# Designing a nanobody against YqfC

The target is sporulation protein YqfC from Bacillales, possibly just one domain of it: MRTSLSRRLRQAVANLMEIPKDAILDLPRITIIGGLQLYVENHKGIVEFTDHRLRLALNQGEMIILGKHLVVKSIFSKEILIEGEIDGIQYVH

The starting nanobody, numbered sequentially along its chain: QVQLQESGGGLVQPGGSLRLSCAASGSVSSILGMGWYRQPPGKQREWVATITRDGSIDYADSVKGRFAISRDNAKNTVYLQMNDLKPEDTAVYYCNAVMRTGASWGQGTQVTVSS

Predicted starting complex, target first:
């Protein structure tokens, strides 16, 4: 119900890829702001979290965020906002 | 630092119920959210349920309607009420707590559902 620029962009990508709009709203999504903030939507929980590594469960597989001085700025049930130096993002099937 | 102590696991027949507890101690005011995870035999750890400091709750699809997460702030304890248990619910259940700088995990408690 938040109508943000990010949501509209995701909906446009779904149309080009012929993905149903409802399905793409449920996919895990990552937004990186300047390499200093990382926002993850629709993750399935935190497997591991240290100052250099955040491992998130996904619907399929895991996402690993590598960095330095990682801290949580905000957390909701399926959403997390991380601050720190973001060095990399890996998907593990 | 936050320390977590799980309890309440055991052996139960299909259709039965168990309530798991996760007592938090230490810097409990730093906890932003707590959750339950499980590791079935021979499988990867999977998320079960989350409760955030503001009271938001979510569940994995496989447990919705059967499991209920709750919190007692006076005891710094989070519970997982597990109803209508099935053999596929057999796992080691872990509690975690997420802070600004990391997460803490409990030692795990075994839940076995067998006829």
């Amino acid at each position: 119900m938040r109508t943000s620029l990010s949501r509209r962009l995701r909906q446009a990508v779904a149309n080009l890829m012929e993905i149903p709009k409802d399905a793409i709203l449920d996919l895990p999504r990552i937004t990186i702001i300047g390499g200093l903030q990382l926002y993850v939507e629709n993750h399935k929980g935190i497997v591991e979290f240290t100052d250099h590594r955040l491992r998130l469960a996904l619907n399929q597989g895991e996402m690993i965020i590598l960095g330095k001085h990682l801290v949580v700025k905000s957390i909701f049930s399926k959403e997390i906002l991380i601050e720190g130096e973001i060095d990399g993002i890996q998907y593990v099937h | 630092q936050v320390q977590l102590q799980e309890s309440g696991g055991g052996l139960v027949q299909p259709g039965g119920s168990l309530r798991l507890s996760c007592a938090a101690s230490g810097s409990v005011s730093s906890i932003l959210g707590m959750g339950w995870y499980r590791q079935p035999p021979g499988k990867q750890r999977e998320w079960v349920a989350t409760i955030t400091r503001d009271g938001s709750i979510d569940y994995a699809d496989s447990v919705k309607g059967r499991f209920a997460i709750s919190r007692d702030n006076a005891k710094n304890t989070v519970y997982l009420q597990m109803n209508d248990l099935k053999p596929e619910d057999t796992a080691v259940y872990y509690c975690n707590a997420v802070m600004r700088t990391g997460a803490s995990w409990g030692q795990g408690t075994q839940v076995t559902v067998s006829s």

Every structure and outcome here is a prediction model's view of the interface, and none is a laboratory measurement.

## The CDR3 and CDR2 loops

The first candidate, T52D+V98A, lowers predicted affinity. In the starting nanobody, our working design for now, Thr52 of CDR2 rests against the target's Phe76, and Val98 of CDR3 against its Ile46, Phe49 and Ile75. The mutant has no reliable pose. Putting a charge beside an aromatic ring and shrinking a hydrophobic side chain could both hurt, but their effects cannot be separated.

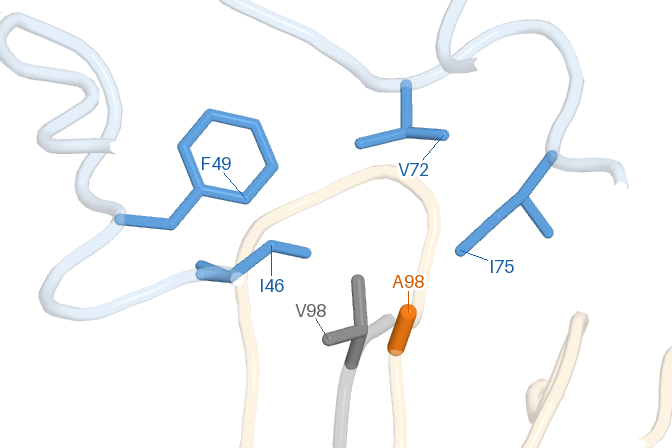
V98A near the target's Ile46, Phe49, Val72 and Ile75, with the old side chain gray, the new one orange and target residues blue. Throughout, dashed lines are the polar contacts of just the one model drawn; the text counts only contacts that most of the models share.

R100F is disfavored by the calculation. The nanobody's Arg100 makes two hydrogen bonds to the backbone of the target's Val72, one from its own backbone and one from its side chain. Phenylalanine cannot supply the second, which may be why the model finds no convincing arrangement.

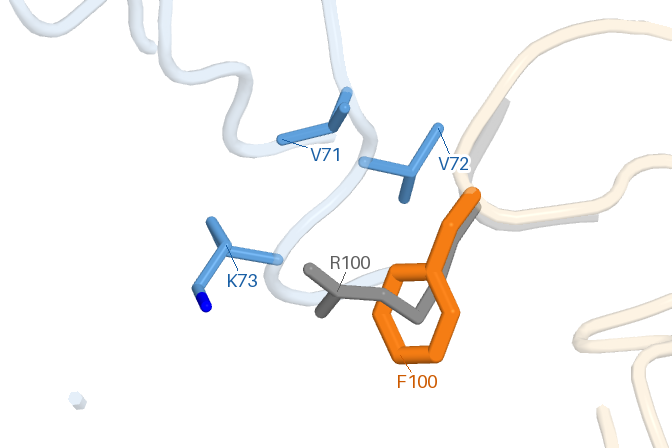
R100F beside the target's Val71, Val72 and Lys73.

With T101F, the nanobody is less likely to bind, by the model. Its Thr101, in CDR3, only grazes the target's Phe49, Thr50, Asp51, Leu70 and Val71. A ring might be too bulky here, though the mutant's placement is too uncertain to tell.

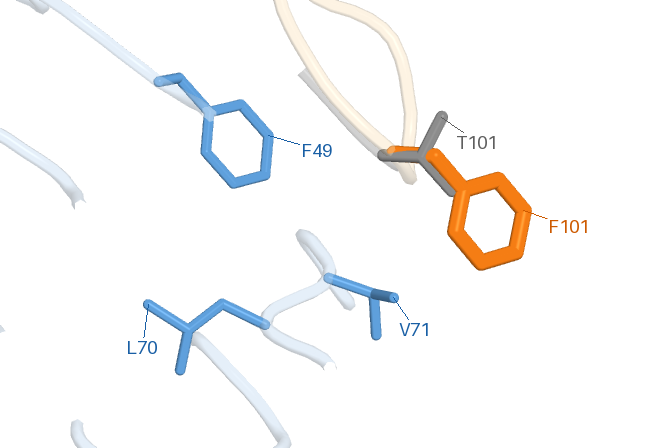
T101F with the target's Phe49, Leu70 and Val71.

Predicted affinity falls for V98T+T101V. These mutations roughly preserve shape while exchanging polarity: a hydroxyl enters the hydrophobic contact with the target's Ile46, Phe49 and Ile75, and another leaves the nanobody's lightly engaged position 101. Burying a hydroxyl is a plausible cost, but no dependable pose emerges and neither mutation is tested alone.

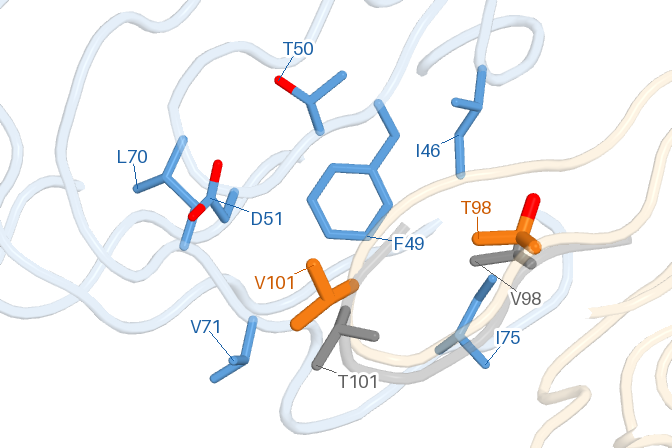
V98T+T101V among the target's Ile46, Phe49, Thr50, Asp51, Leu70, Val71 and Ile75.

The calculation disfavors T50G. The nanobody's Thr50, in CDR2, merely brushes the target's Ser77, yet without it the model cannot settle on a complex. So faint a contact explains little; glycine may instead loosen the strand supporting the loop.

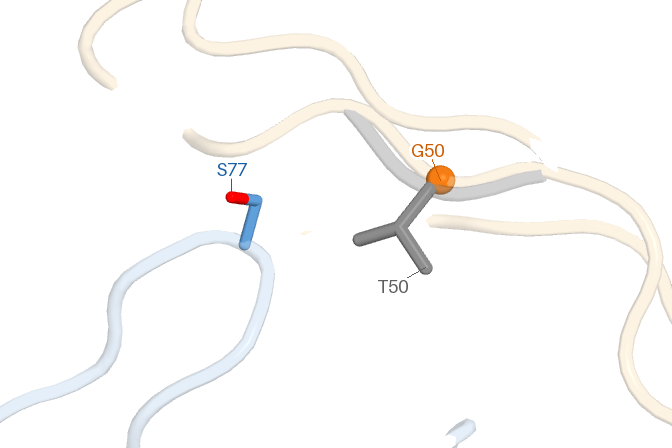
T50G near the target's Ser77, with the variant laid onto the earlier design's pose.

N96T makes binding less likely, by the model. Asn96, at the base of CDR3, hydrogen-bonds to the backbone of the target's Ile46. Threonine is also polar, but it is shorter and branched and may not reach that partner. The mutant's docking is unresolved.

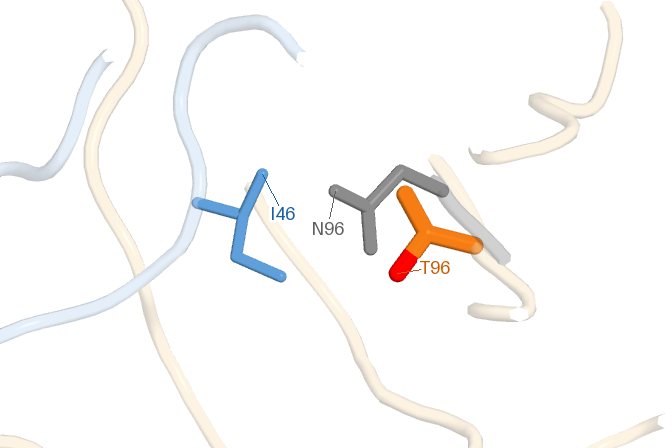
N96T next to the target's Ile46.

For S56L+A103Y, predicted affinity drops. Ser56 of CDR2 skims the target's Ser77, while Ala103 of CDR3 shares a backbone hydrogen bond with the target's Phe49. Both replacements add bulk, and without a trustworthy pose we cannot tell whether either causes crowding. The working design is still the starting sequence.

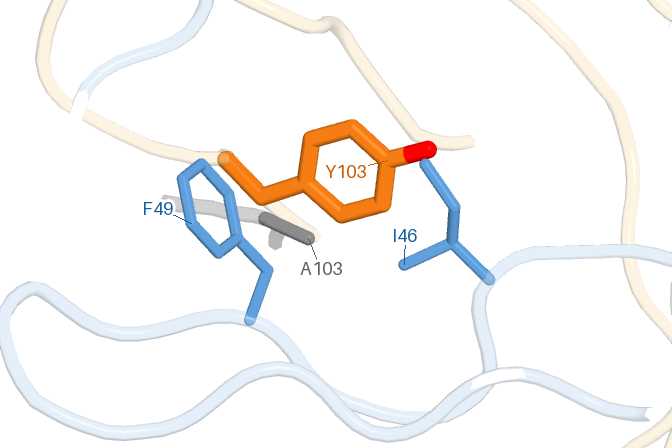
A103Y with the target's Ile46 and Phe49.

## CDR1 and the target's Ile75

G33Q raises predicted affinity. Gly33 of CDR1 has no side chain and no steady contact with the target, whereas Gln33 reaches the target's Ile75. Glutamine's methylene groups can lie against a hydrophobic residue while its amide remains solvated, so it probably fills unused space at little cost. This candidate becomes the working design.

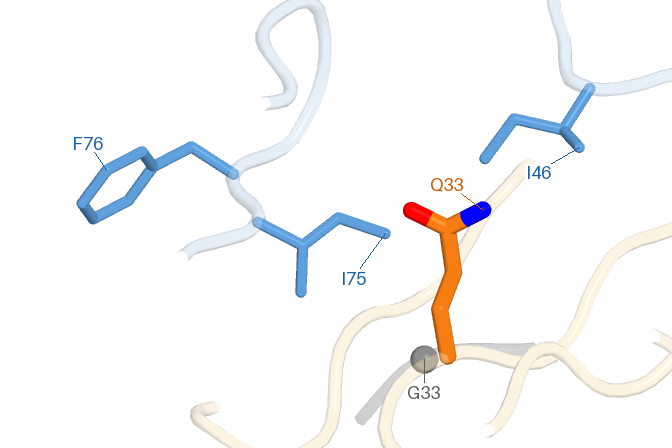
G33Q near the target's Ile46, Ile75 and Phe76.

Q33S+A103N is less likely to bind than that design, by the model. The short Ser33 hardly reaches the target's Ile75. Asn103 keeps the backbone bond to the target's Phe49, adds hydrogen bonds to the backbone of Ile46, Val47 and Phe49, and lies against Glu48 and Phe49. The nanobody's Thr50 also settles against the target's Ser77, while its framework Tyr37 loses packing with the target's Ile46.

The added hydrogen bonds do not rescue this pair. Shortening residue 33 may be the cost, but polar groups also give up bonds to water when buried, so Asn103 could contribute.

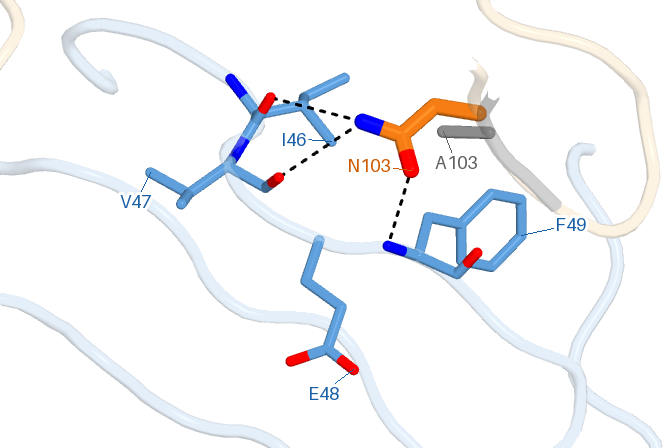
A103N alongside the target's Ile46, Val47, Glu48 and Phe49.

## Around the target's Ser77 and Lys78

The calculation goes against D58N+G102I. Asp58 of CDR2 lies against the target's Lys78 and forms a salt bridge with it; neutral Asn58 only grazes Ser77. In CDR3, Gly102 lightly touches the target's Phe49 and Thr50, and the larger Ile102 manages only a faint contact with Phe49. The nanobody's Thr52 also leaves the target's Phe76. The lost charge pair is a likely cause, though two things have changed.

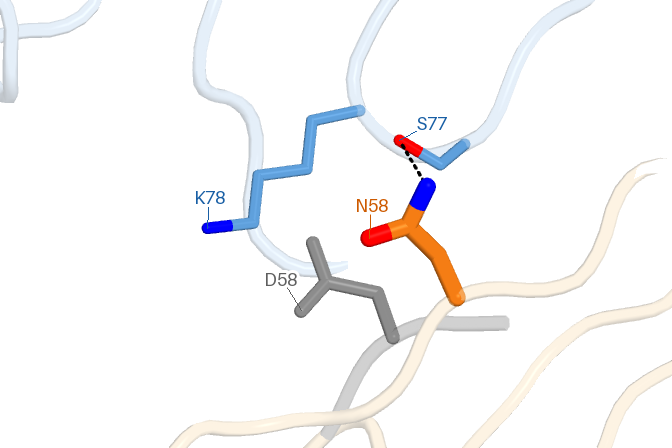
D58N near the target's Ser77 and Lys78.

With D58N alone, predicted affinity falls sharply. Asn58 abandons the target's Lys78 and lies against Lys44 instead. The nanobody's Tyr37 picks up the target's Val47, but its Gln33, Trp47 and Thr52 lose their packing on the target's Ile75, Gly45 and Phe76, respectively. Asparagine is nearly the same shape as aspartate, which suggests that the negative charge helps hold the whole nanobody in position.

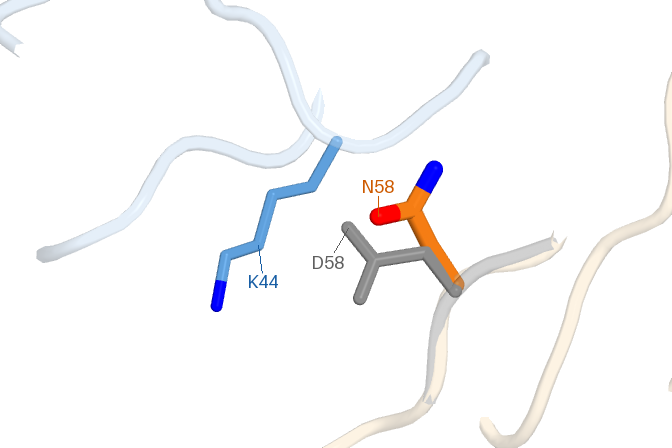
D58N and the target's Lys44, with the old binder laid onto the new pose.

D58Q also lowers predicted affinity. Gln58 stays against the target's Lys78 and both packs against and hydrogen-bonds to Ser77, but it cannot form a salt bridge. Neutral contacts seem an incomplete substitute for the charge, and the working design keeps Asp58.

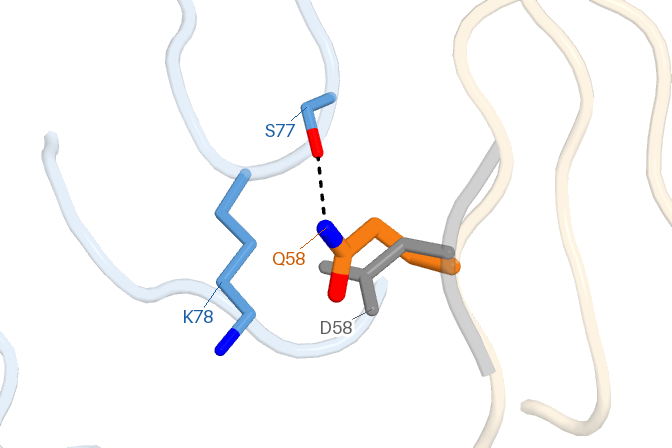
D58Q beside the target's Ser77 and Lys78.

## The strand from Val71 to Ile75

Q33E+T101F is strongly disfavored by the calculation. Glu33 still lies against the target's Ile75, and Phe101 turns threonine's scattered light contacts into packing on the target's Val71. The contacts alone do not explain such a large drop. A carboxylate beside a hydrophobic surface may be costly to desolvate, but T101F was already disfavored in the starting sequence, so Glu33 cannot take all the blame.

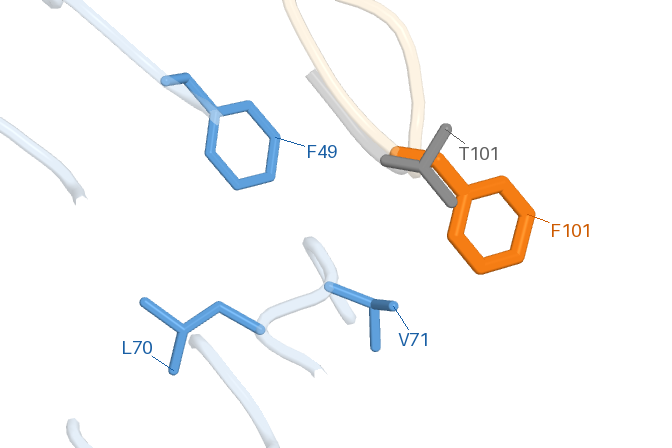
T101F near the target's Phe49, Leu70 and Val71.

L32E leaves the nanobody less likely to bind, by the model. Leu32 of CDR1 covers the target's Val72 and Ile75, whereas Glu32 loses Val72 and scarcely meets Ile75. A charged side chain that prefers water seems poorly suited to these two hydrophobic residues.

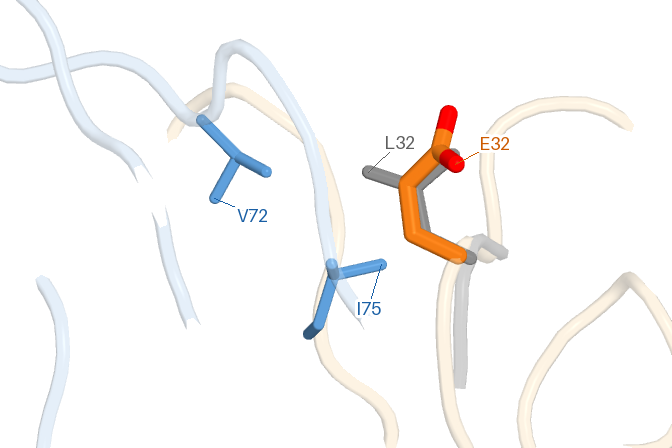
L32E with the target's Val72 and Ile75.

R100F, now tried with Gln33 present, again lowers predicted affinity. This time the complex is defined, and Phe100 keeps the backbone hydrogen bond to the target's Val72. That is Arg100's only steady contact in the current working design, so the contacts leave the drop unexplained.

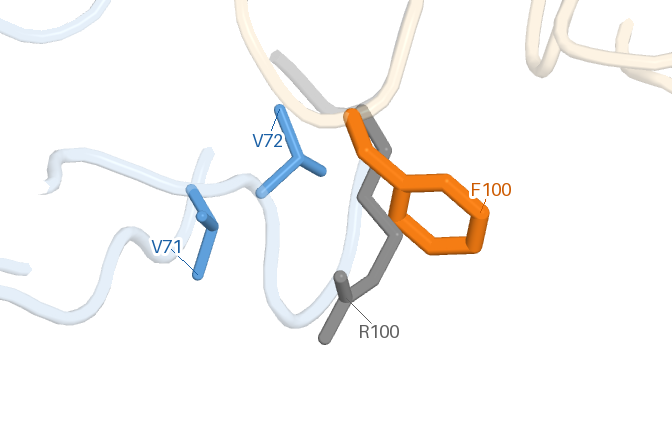
R100F next to the target's Val71 and Val72.

Predicted affinity declines with L32Q. Like glutamate, Gln32 gives up the target's Val72 and only brushes Ile75, although the nanobody's Thr101 gains packing on the target's Val71. Since a neutral polar residue also does worse than leucine, the likely problem for both is lost hydrophobic contact, beyond any effect of charge.

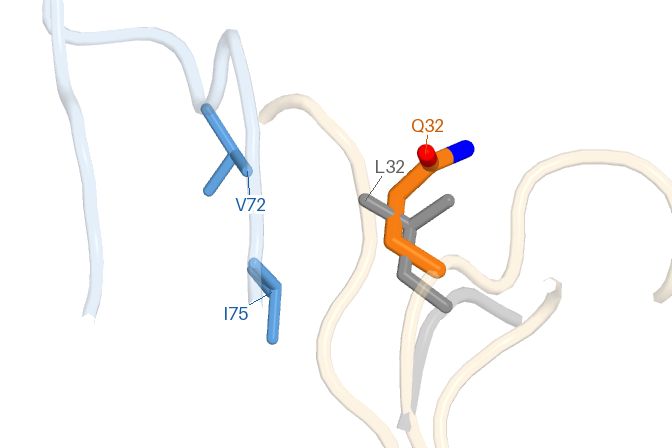
L32Q near the target's Val72 and Ile75.

The calculation disfavors R100S as well. Ser100 preserves the backbone bond to the target's Val72, just as phenylalanine does. Arginine thus outperforms both a large ring and a small polar residue, perhaps through its charge or the side-chain hydrogen bond seen in the starting complex. The working design still carries only G33Q.

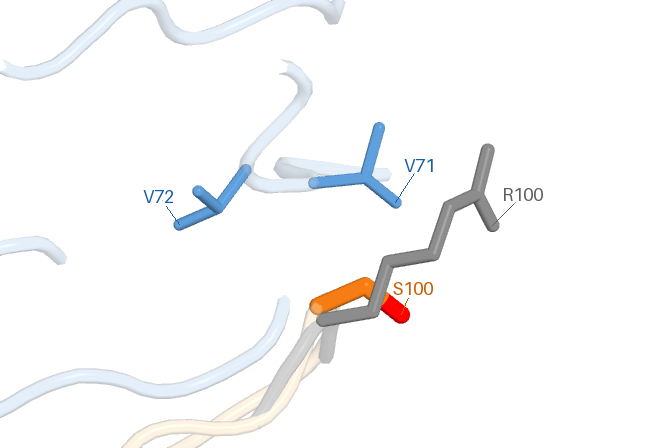
R100S beside the target's Val71 and Val72.

## The strand through Phe49 and the flank of CDR2

With A103L, predicted affinity rises. Leu103 retains alanine's backbone bond to the target's Phe49 and adds packing along Ile46, Val47, Glu48 and Phe49. As in the candidate containing Asn103, the nanobody's Thr50 gains the target's Ser77 and its Tyr37 loses packing with the target's Ile46. Leucine probably helps by covering a largely hydrophobic stretch without burying a polar group. A103L joins G33Q in the working design.

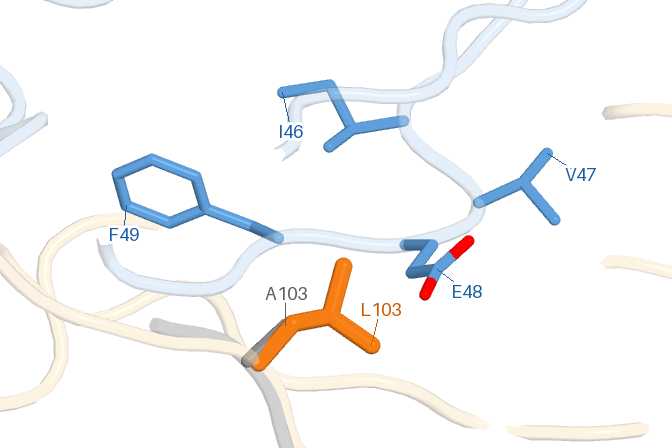
A103L along the target's Ile46, Val47, Glu48 and Phe49.

M34V+I57F is more likely to bind, by the model. Neither methionine nor valine at CDR1 position 34 makes steady contact with the target. In CDR2, Ile57 has none either, and Phe57 only grazes the target's Ser77. Elsewhere, the nanobody's Tyr37 gains packing on the target's Val47, while its Asp58 loses a hydrogen bond to the target's Ser77.

These small changes do not clearly account for the gain. The mutations may act indirectly on how the loops sit, and neither can be credited alone. Both are carried forward.

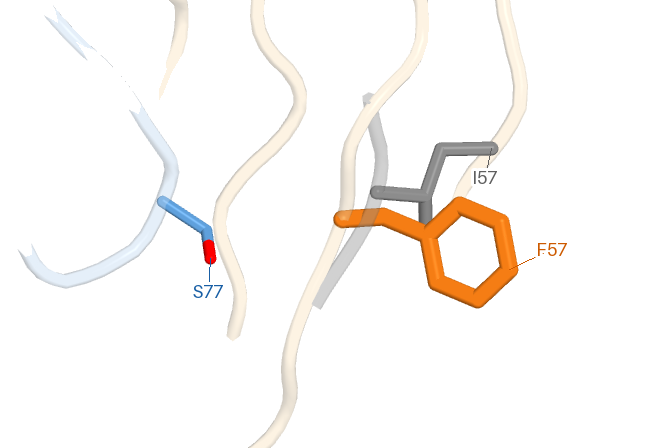
I57F near the target's Ser77.

## The complex as a whole

The best design overall is G33Q+M34V+I57F+A103L. Its predicted affinity is far above that of the starting nanobody, and the model is confident in its interface.

Its sequence: QVQLQESGGGLVQPGGSLRLSCAASGSVSSILQVGWYRQPPGKQREWVATITRDGSFDYADSVKGRFAISRDNAKNTVYLQMNDLKPEDTAVYYCNAVMRTGLSWGQGTQVTVSS

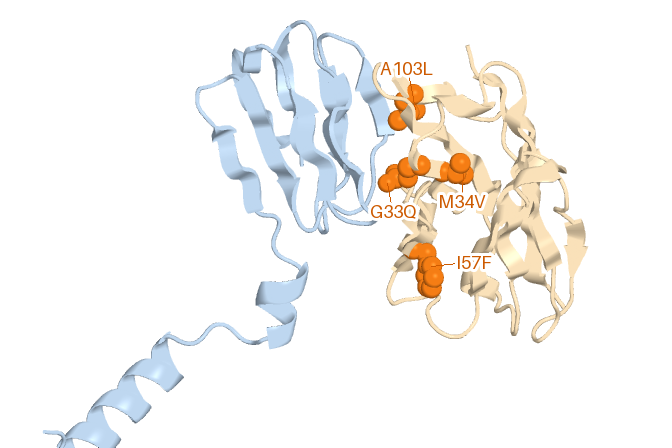
The whole final complex, with the target pale blue, the nanobody pale orange and side chains that differ from the start as orange spheres.

## What YqfC wants from a binder

The predictions favor hydrophobic cover for the target's Ile46, Phe49, Val72 and Ile75. On the nanobody, that means leucine at 32, leucine at 103 and valine at 98, although replacements for Val98 were tested only in pairs. Gln33 adds a useful neutral reach to the target's Ile75. Beside this surface, the calculation favors a negative charge at nanobody position 58, paired with the target's Lys78.

Hydrogen bonds to the target's backbone tie the modelled interface together. The nanobody's Tyr37 and Asn96 bond to Ile46, Trp105 to Val47, Leu103 to Phe49, and Arg100 to Val72. Its Trp47 covers the target's Lys44 and Gly45, while Thr52 and Thr101 meet the target's Phe76 and Val71, respectively. The framework residues Tyr37, Trp47 and Trp105 were never varied, so their importance is inferred from structure alone. Val34 and Phe57 are favored as a pair.

On the nanobody, the predictions argue against polar residues at 32, neutral amides at 58, glycine at 50, threonine at 96, phenylalanine at 101, and phenylalanine or serine in place of Arg100. They favor extending the packing onto nearby hydrophobic target residues while keeping the salt bridge and backbone bonds intact.